Q: This face of rubredoxin offers a nanobody acidic side chains, small hydrophobic patches and the exposed backbone of its cysteine-bearing loops. How can a binder cover that surface while satisfying its polar groups?

The target is: MGSSTSPRMEWIWHTEVDKMAKYECQVCGYVYDEAEGDPDNDIPAGTKWEDLPDDWVCPVCGASKDQFEKIED

The starting nanobody is: EVQLVESGGGLVRAGGSLRLSCAASLRTSISDFYLVGWFRQDPGKEREFVAAIRIREGRTSYPDSVKGRFTISKDNARNAVYLQMNNLKPEDTAVYYCAVREDRYYSGGGYRYWGQGTQVTVSS

A model of the two together, with the target as the first chain:
């Protein structure tokens, strides 16, 4: 009776579960949370940072995307 | 739980100066926060970002509308953050709020705790 669970299967599962990220505006401190989106500006919940339009700006202070930093766990 | 109290607002003529204070409760040290900001709001409008300081690194940031006129600073001894407002204009009239985020990872719009606000009125 050996274990059938492999480290690769567990790694893949954890990677998929942890996909949603957060990004902080370095100007005002607003947090773009991929799980929440920015629906008041037509960005639905679940929109990944990479898929956010290049001309999207911080809804609080107007800073461009290049002024955001990813929040690392 | 964090409680914040703003003070220092009032009536001032255009071109004048005011210094706002944001004091944290006695059991909470301002030096332990990640981020402190100042915002302002006209009735019926969205809050406008005015200034922020990242406490540990001391880095400050401002929108263009106030850059060069406003300065945010901290005073660990008085357990407070200040907003020095110089060369005030009628457009700076608003209720001013301080806000904090105690941890880097909070995501509820950036700031978790807010003060009650202090009125600043700049007359022509």
């Amino acid at each position: 009776m050996g274990s059938s669970t492999s480290p690769r299967m567990e790694w893949i599962w954890h990677t998929e579960v942890d996909k949603m990220a957060k990004y902080e505006c370095q100007v005002c401190g607003y947090v773009y949370d991929e799980a929440e989106g920015d629906p008041d500006n037509d960005i639905p919940a679940g929109t990944k940072w990479e898929d956010l339009p290049d001309d999207w700006v911080c809804p609080v202070c107007g800073a461009s995307k290049d002024q955001f930093e990813k929040i690392e766990d | 739980e964090v409680q914040l109290v703003e003070s220092g607002g009032g009536l001032v003529r255009a071109g004048g100066s005011l210094r706002l204070s944001c004091a944290a409760s006695l059991r909470t040290s301002i030096s332990d926060f990640y981020l402190v900001g100042w915002f302002r709001q006209d009735p019926g409008k969205e809050r406008e970002f005015v200034a922020a300081i990242r406490i540990r690194e001391g880095r400050t940031s401002y929108p263009d509308s106030v850059k060069g006129r406003f300065t945010i600073s901290k005073d660990n001894a008085r357990n407070a953050v200040y907003l020095q407002m110089n060369n005030l204009k009628p457009e700076d009239t608003a209720v001013y709020y301080c806000a904090v985020r105690e941890d880097r990872y909070y995501s509820g719009g950036g700031y978790r705790y807010w003060g009650q606000g202090t009125q600043v009125t700049v007359s022509s």

A: It needs both close fit and hydrogen-bond partners. All structures and outcomes here are computed rather than measured, and real binding may differ. Numbering is sequential along each chain. Each variant is compared with the reference, the best design so far.

Q: What do Y to F at position 34, L to I at 35 and Y to F at 111 do to predicted binding?

A: They greatly impair it. In the reference, Y34 hydrogen-bonds to target E24, Y111 to the target's C28 backbone, and L35 rests against target G29. The variant has no reliable placement, perhaps because both tyrosine hydroxyls are gone.

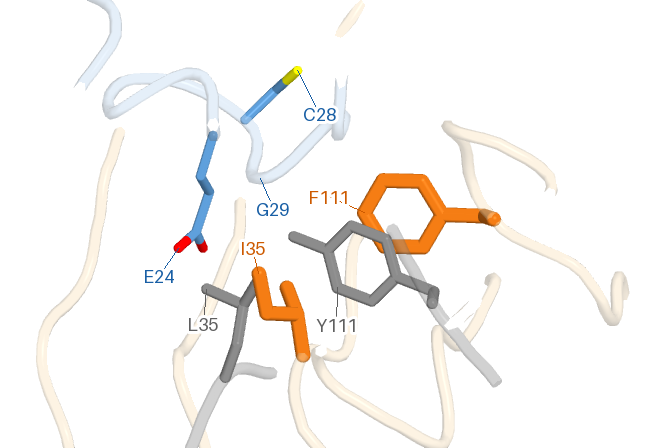
Y to F at 111 and L to I at 35, with old side chains gray, new ones orange, and target E24, C28 and G29 blue. Here and below, any dashes link polar atoms that lie close in one sampled model; the description keeps to bonds found in a majority of the models.

Q: Are R to K at position 59, S to L at 61 and S to D at 107 tolerated?

A: No, predicted affinity falls sharply, and the binding geometry is uncertain. R59 originally hydrogen-bonds to target Q26, S61 to the target's V27 backbone, and S107 touches target K22. Leucine cannot replace a hydroxyl, and lysine may not match arginine's reach.

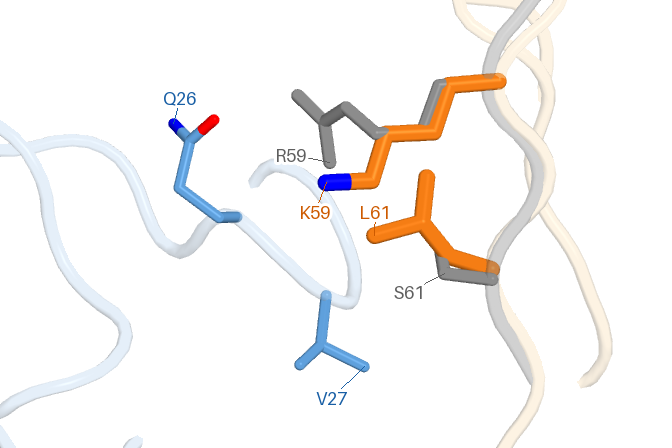
S to L at 61 and R to K at 59, overlaid on the reference pose beside target Q26 and V27.

Q: Would the binder fare better or worse with Y to F at position 34, L to I at 35 and R to Q at 59?

A: Far worse, the prediction says, with no dependable complex. Disturbing the hydrogen bonds to target E24 and Q26 may contribute, as may isoleucine's different branching.

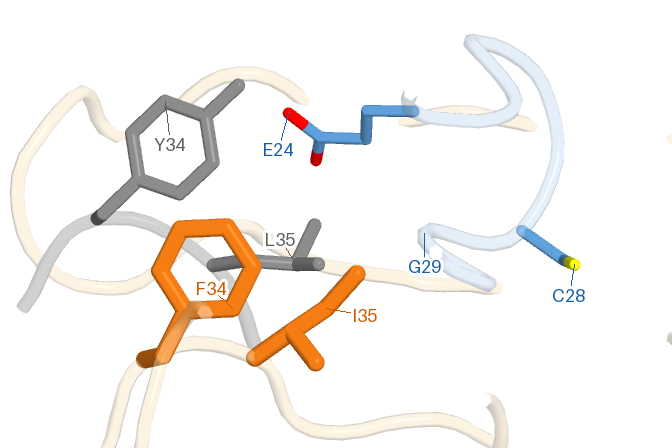
L to I at 35 and Y to F at 34, near target E24, C28 and G29.

Q: Briefly, what about A to T at position 52, S to D at 61 and Y to M at 111?

A: Modelled binding is badly impaired, and no clear pose emerges. The original residues sit by target V27 and C28, where threonine may crowd the loop, aspartate may repel backbone carbonyls, and methionine lacks tyrosine's hydroxyl.

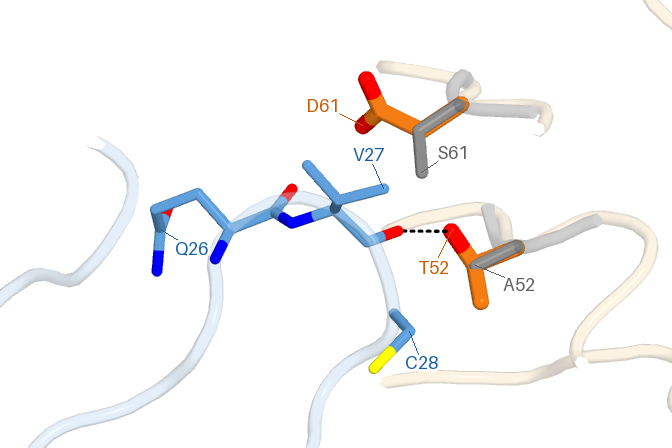
S to D at 61 and A to T at 52, near target Q26, V27 and C28.

Q: Does predicted affinity survive R to W at position 54 and S to A at 107?

A: Yes, it even improves greatly, making this the reference. R54 forms a salt bridge with target E24 and hydrogen-bonds to the backbone of C25 and Q26. W54 instead hydrogen-bonds to E24 and lies against E24, Q26 and V27, while A107 only grazes the target. Binder Y111 gains packing against target G29, and F49 loses it against target C61. Indole's broad face and NH donor plausibly suit this patch, though neither mutation is isolated.

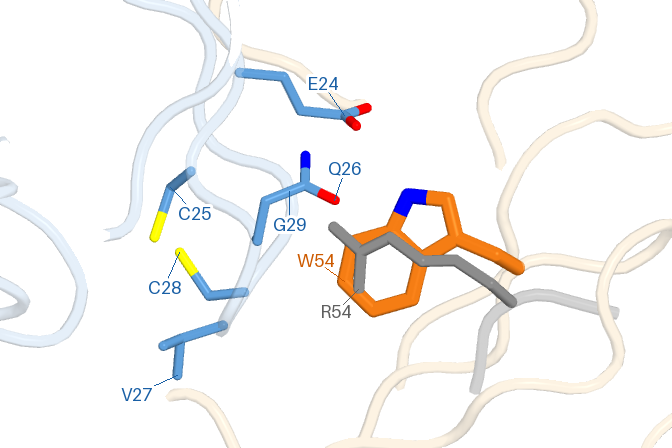
R to W at 54, beside target E24 through G29.

Q: Is it better or worse with L to R at position 35, A to L at 107 and Y to V at 111?

A: Binding is expected to be far worse, with no settled pose. Arginine may fit poorly where L35 meets target G29, and valine cannot keep Y111's hydrogen bond to target C28.

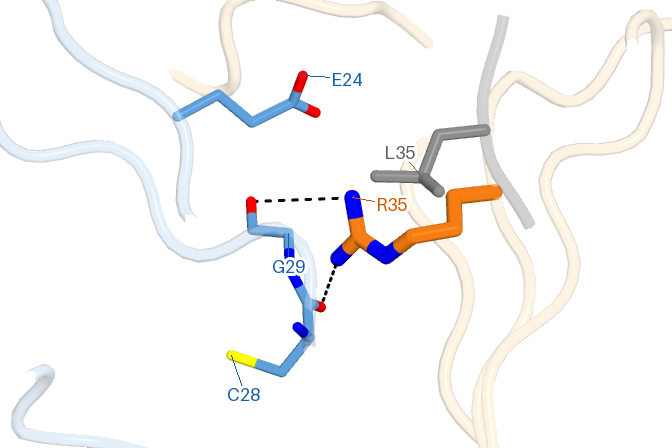
L to R at 35, near target E24, C28 and G29.

Q: What follows from F to L at position 33, R to V at 104 and A to S at 107?

A: Predicted binding improves, and this becomes the reference. The restored S107 hydrogen-bonds to target D33 and E36 and nestles against K22, V31 and D33. Binder Y105's backbone gains a hydrogen bond to target K22. Before and after, position 33 has no lasting contact and 104 only brushes the target. A small hydroxyl seems suited to these carboxylates, but the starting serine lacks those bonds, so the other mutations may help indirectly.

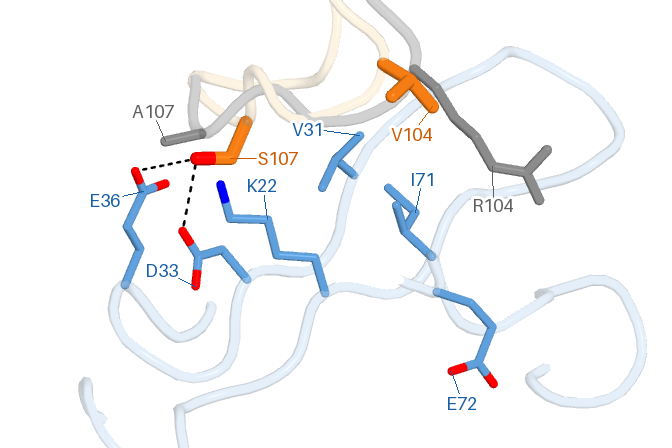
A to S at 107 and R to V at 104, with target K22, V31, D33, E36, I71 and E72.

Q: Can the binder tolerate R to L at position 59, S to Y at 107 and G to V at 109?

A: No, much predicted affinity is lost. L59 and Y107 make no stable contact, giving up the hydrogen bonds to target Q26, D33 and E36. V109, like the glycine, only skims the surface, apparently offering little in return.

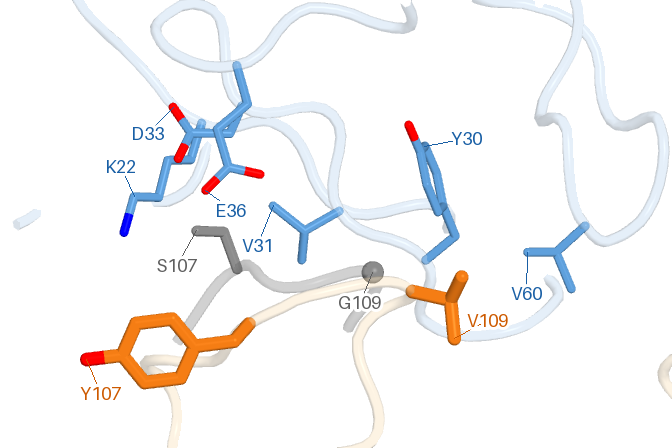
S to Y at 107 and G to V at 109, with target K22, Y30, V31, D33, E36 and V60.

Q: Would A to S at position 52, G to T at 108 and Y to G at 111 help or hurt?

A: They hurt modelled binding severely, leaving the pose unresolved. A52 and G108 have only glancing contacts, so removing Y111's ring from target G29 and its hydroxyl from C28 is a plausible cause.

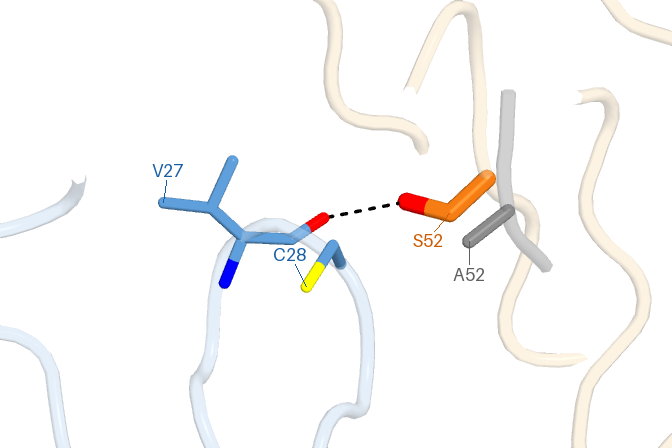
A to S at 52, beside target V27 and C28.

Q: How do W to S at position 54, R to Y at 101 and Y to I at 111 affect predicted binding?

A: They impair it heavily, and the binder cannot be placed reliably. In the reference, R101 forms a salt bridge with target E24 and hydrogen-bonds to the G29 backbone. Losing its charge and the rings at 54 and 111 probably strips the interface's center.

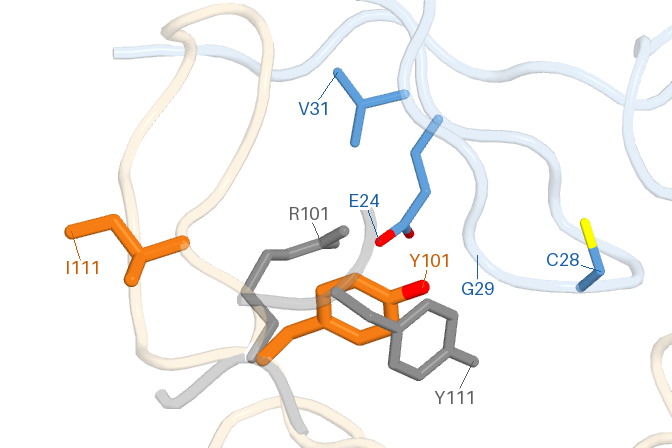
R to Y at 101 and Y to I at 111, overlaid on the reference pose with target E24, C28, G29 and V31.

Q: Are S to R at position 61 and Y to W at 105 accepted without cost?

A: No, computed affinity drops. R61 still touches target V27, and W105 lies along target I71, E72 and D73, but the hydrogen bonds to the V27 and E72 backbones disappear. Extra bulk seems a poor substitute for those hydroxyls.

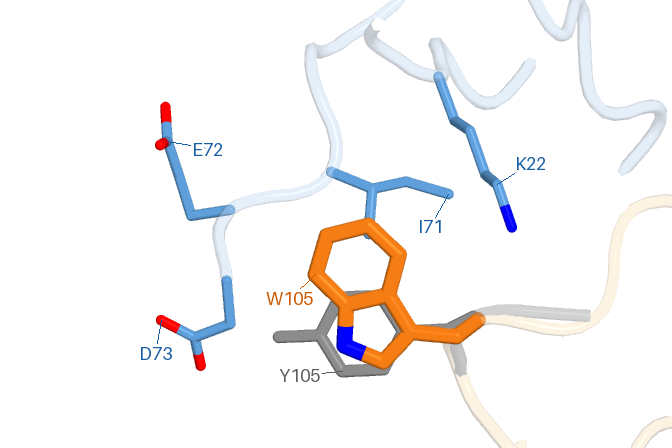
Y to W at 105, with target K22, I71, E72 and D73.

Q: Does it do better or worse after W to F at position 54 and R to I at 101?

A: Far worse in the prediction, with no trustworthy pose. Neither new side chain can donate a hydrogen bond, so target E24 probably loses polar partners.

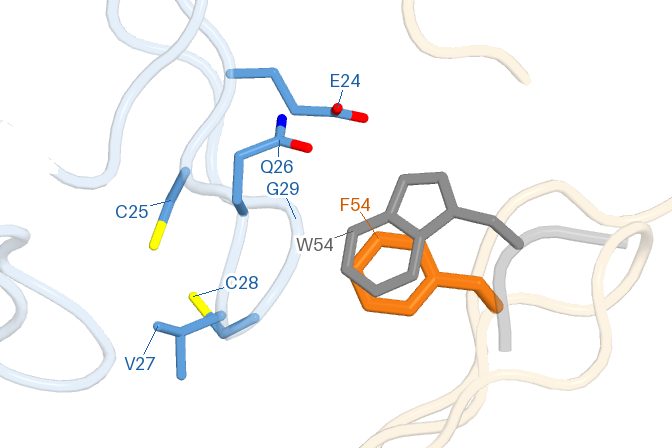
W to F at 54, beside target E24 through G29.

Q: And the effect of R to K at position 101 with G to A at 108?

A: Predicted binding suffers greatly. K101 keeps the hydrogen bond to target G29 but loses the E24 salt bridge, suggesting that charge alone is insufficient. Binder W54, Y105 and S107 also shed contacts. A108 now meets target D33, and G109 gains a backbone hydrogen bond with target V31, apparently without compensating.

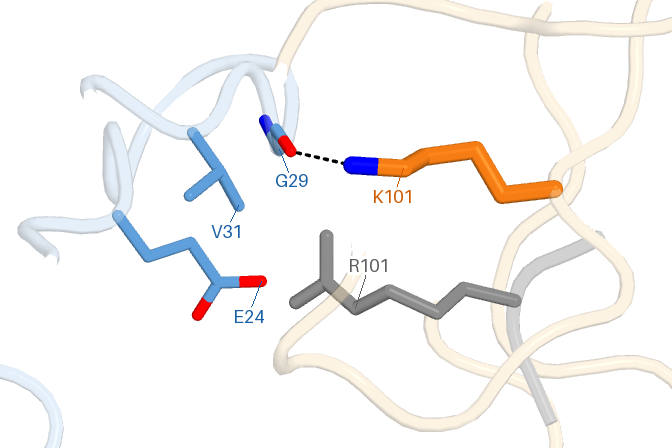
R to K at 101, with target E24, G29 and V31.

Q: Is predicted affinity preserved with R to W at position 101 and G to D at 108?

A: No, it falls steeply, and no convincing complex forms. Tryptophan cannot keep the salt bridge to target E24, and aspartate may be repelled by target E36.

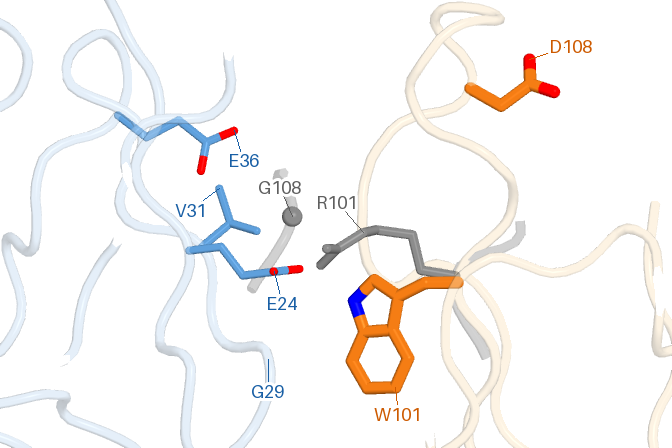
R to W at 101 and G to D at 108, overlaid on the reference pose with target E24, G29, V31 and E36.

Q: Would L to V at position 35 and Y to W at 111 strengthen or weaken modelled binding?

A: They weaken it greatly. W111 keeps the hydrogen bond to target C28, but both positions lose their packing against target G29. Binder F39 gains contact with target V60, while Y105 and S107 lose contacts, suggesting a shifted fit.

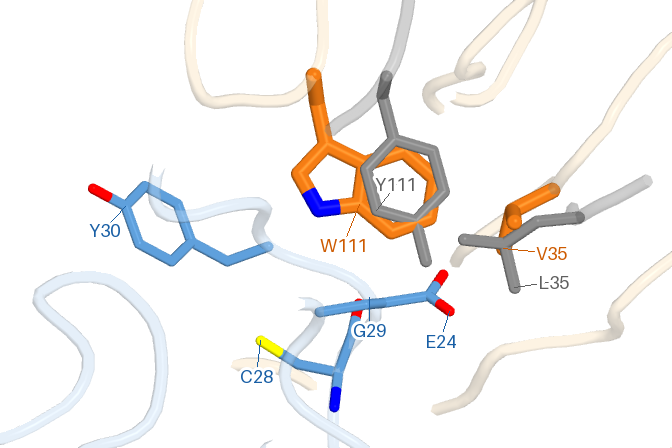
Y to W at 111 and L to V at 35, with target E24, C28, G29 and Y30.

Q: What comes of T to Y at position 28, W to R at 54 and Y to S at 106?

A: Binding is predicted to be much poorer. R54 recovers its salt bridge to target E24 and its bonds to the target backbone, but lacks tryptophan's packing against E24. Position 28 stays off the interface, and 106 loses its light touch on target V31. Binder Y105 and S107 lose contacts with target K22. This fits a preference for W54 without isolating it.

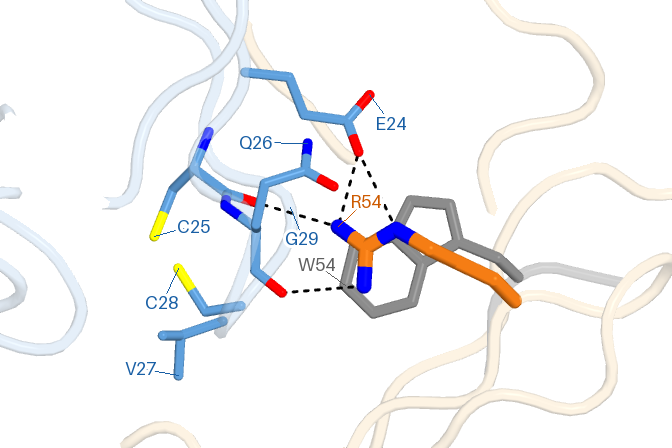
W to R at 54, beside target E24 through G29.

Q: Which design comes out best overall?

A: The one carrying F to L at position 33, R to W at 54 and R to V at 104. It has a confidently modelled interface and is predicted to bind far better than the start.

Its sequence is: EVQLVESGGGLVRAGGSLRLSCAASLRTSISDLYLVGWFRQDPGKEREFVAAIWIREGRTSYPDSVKGRFTISKDNARNAVYLQMNNLKPEDTAVYYCAVREDVYYSGGGYRYWGQGTQVTVSS

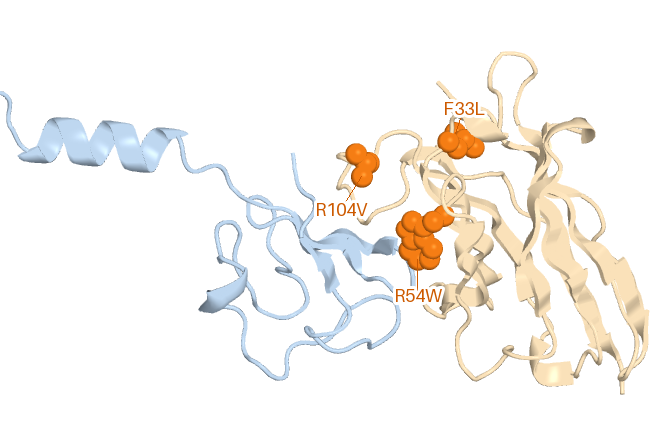
The final complex, with the target pale blue, the binder pale orange and side chains that differ from the start as orange spheres.

Q: What does this target want from a binder?

A: The predictions favor surrounding target E24 with arginine at 101 and aromatic hydrogen-bond donors at 34 and 54. Along the target's Q26 to G29 stretch, they favor hydrogen bonds from binder R59, S61 and Y111, with hydrophobic packing from L35 and F49. Tyrosine at 105 suits the target's C-terminal tail, and a small serine at 107 suits target D33 and E36.

Because the mutations come in groups, these preferences are inferences. They argue against removing bonded hydroxyls, replacing R101 even with lysine, substituting Y111, or putting bulky side chains at 61 and 107.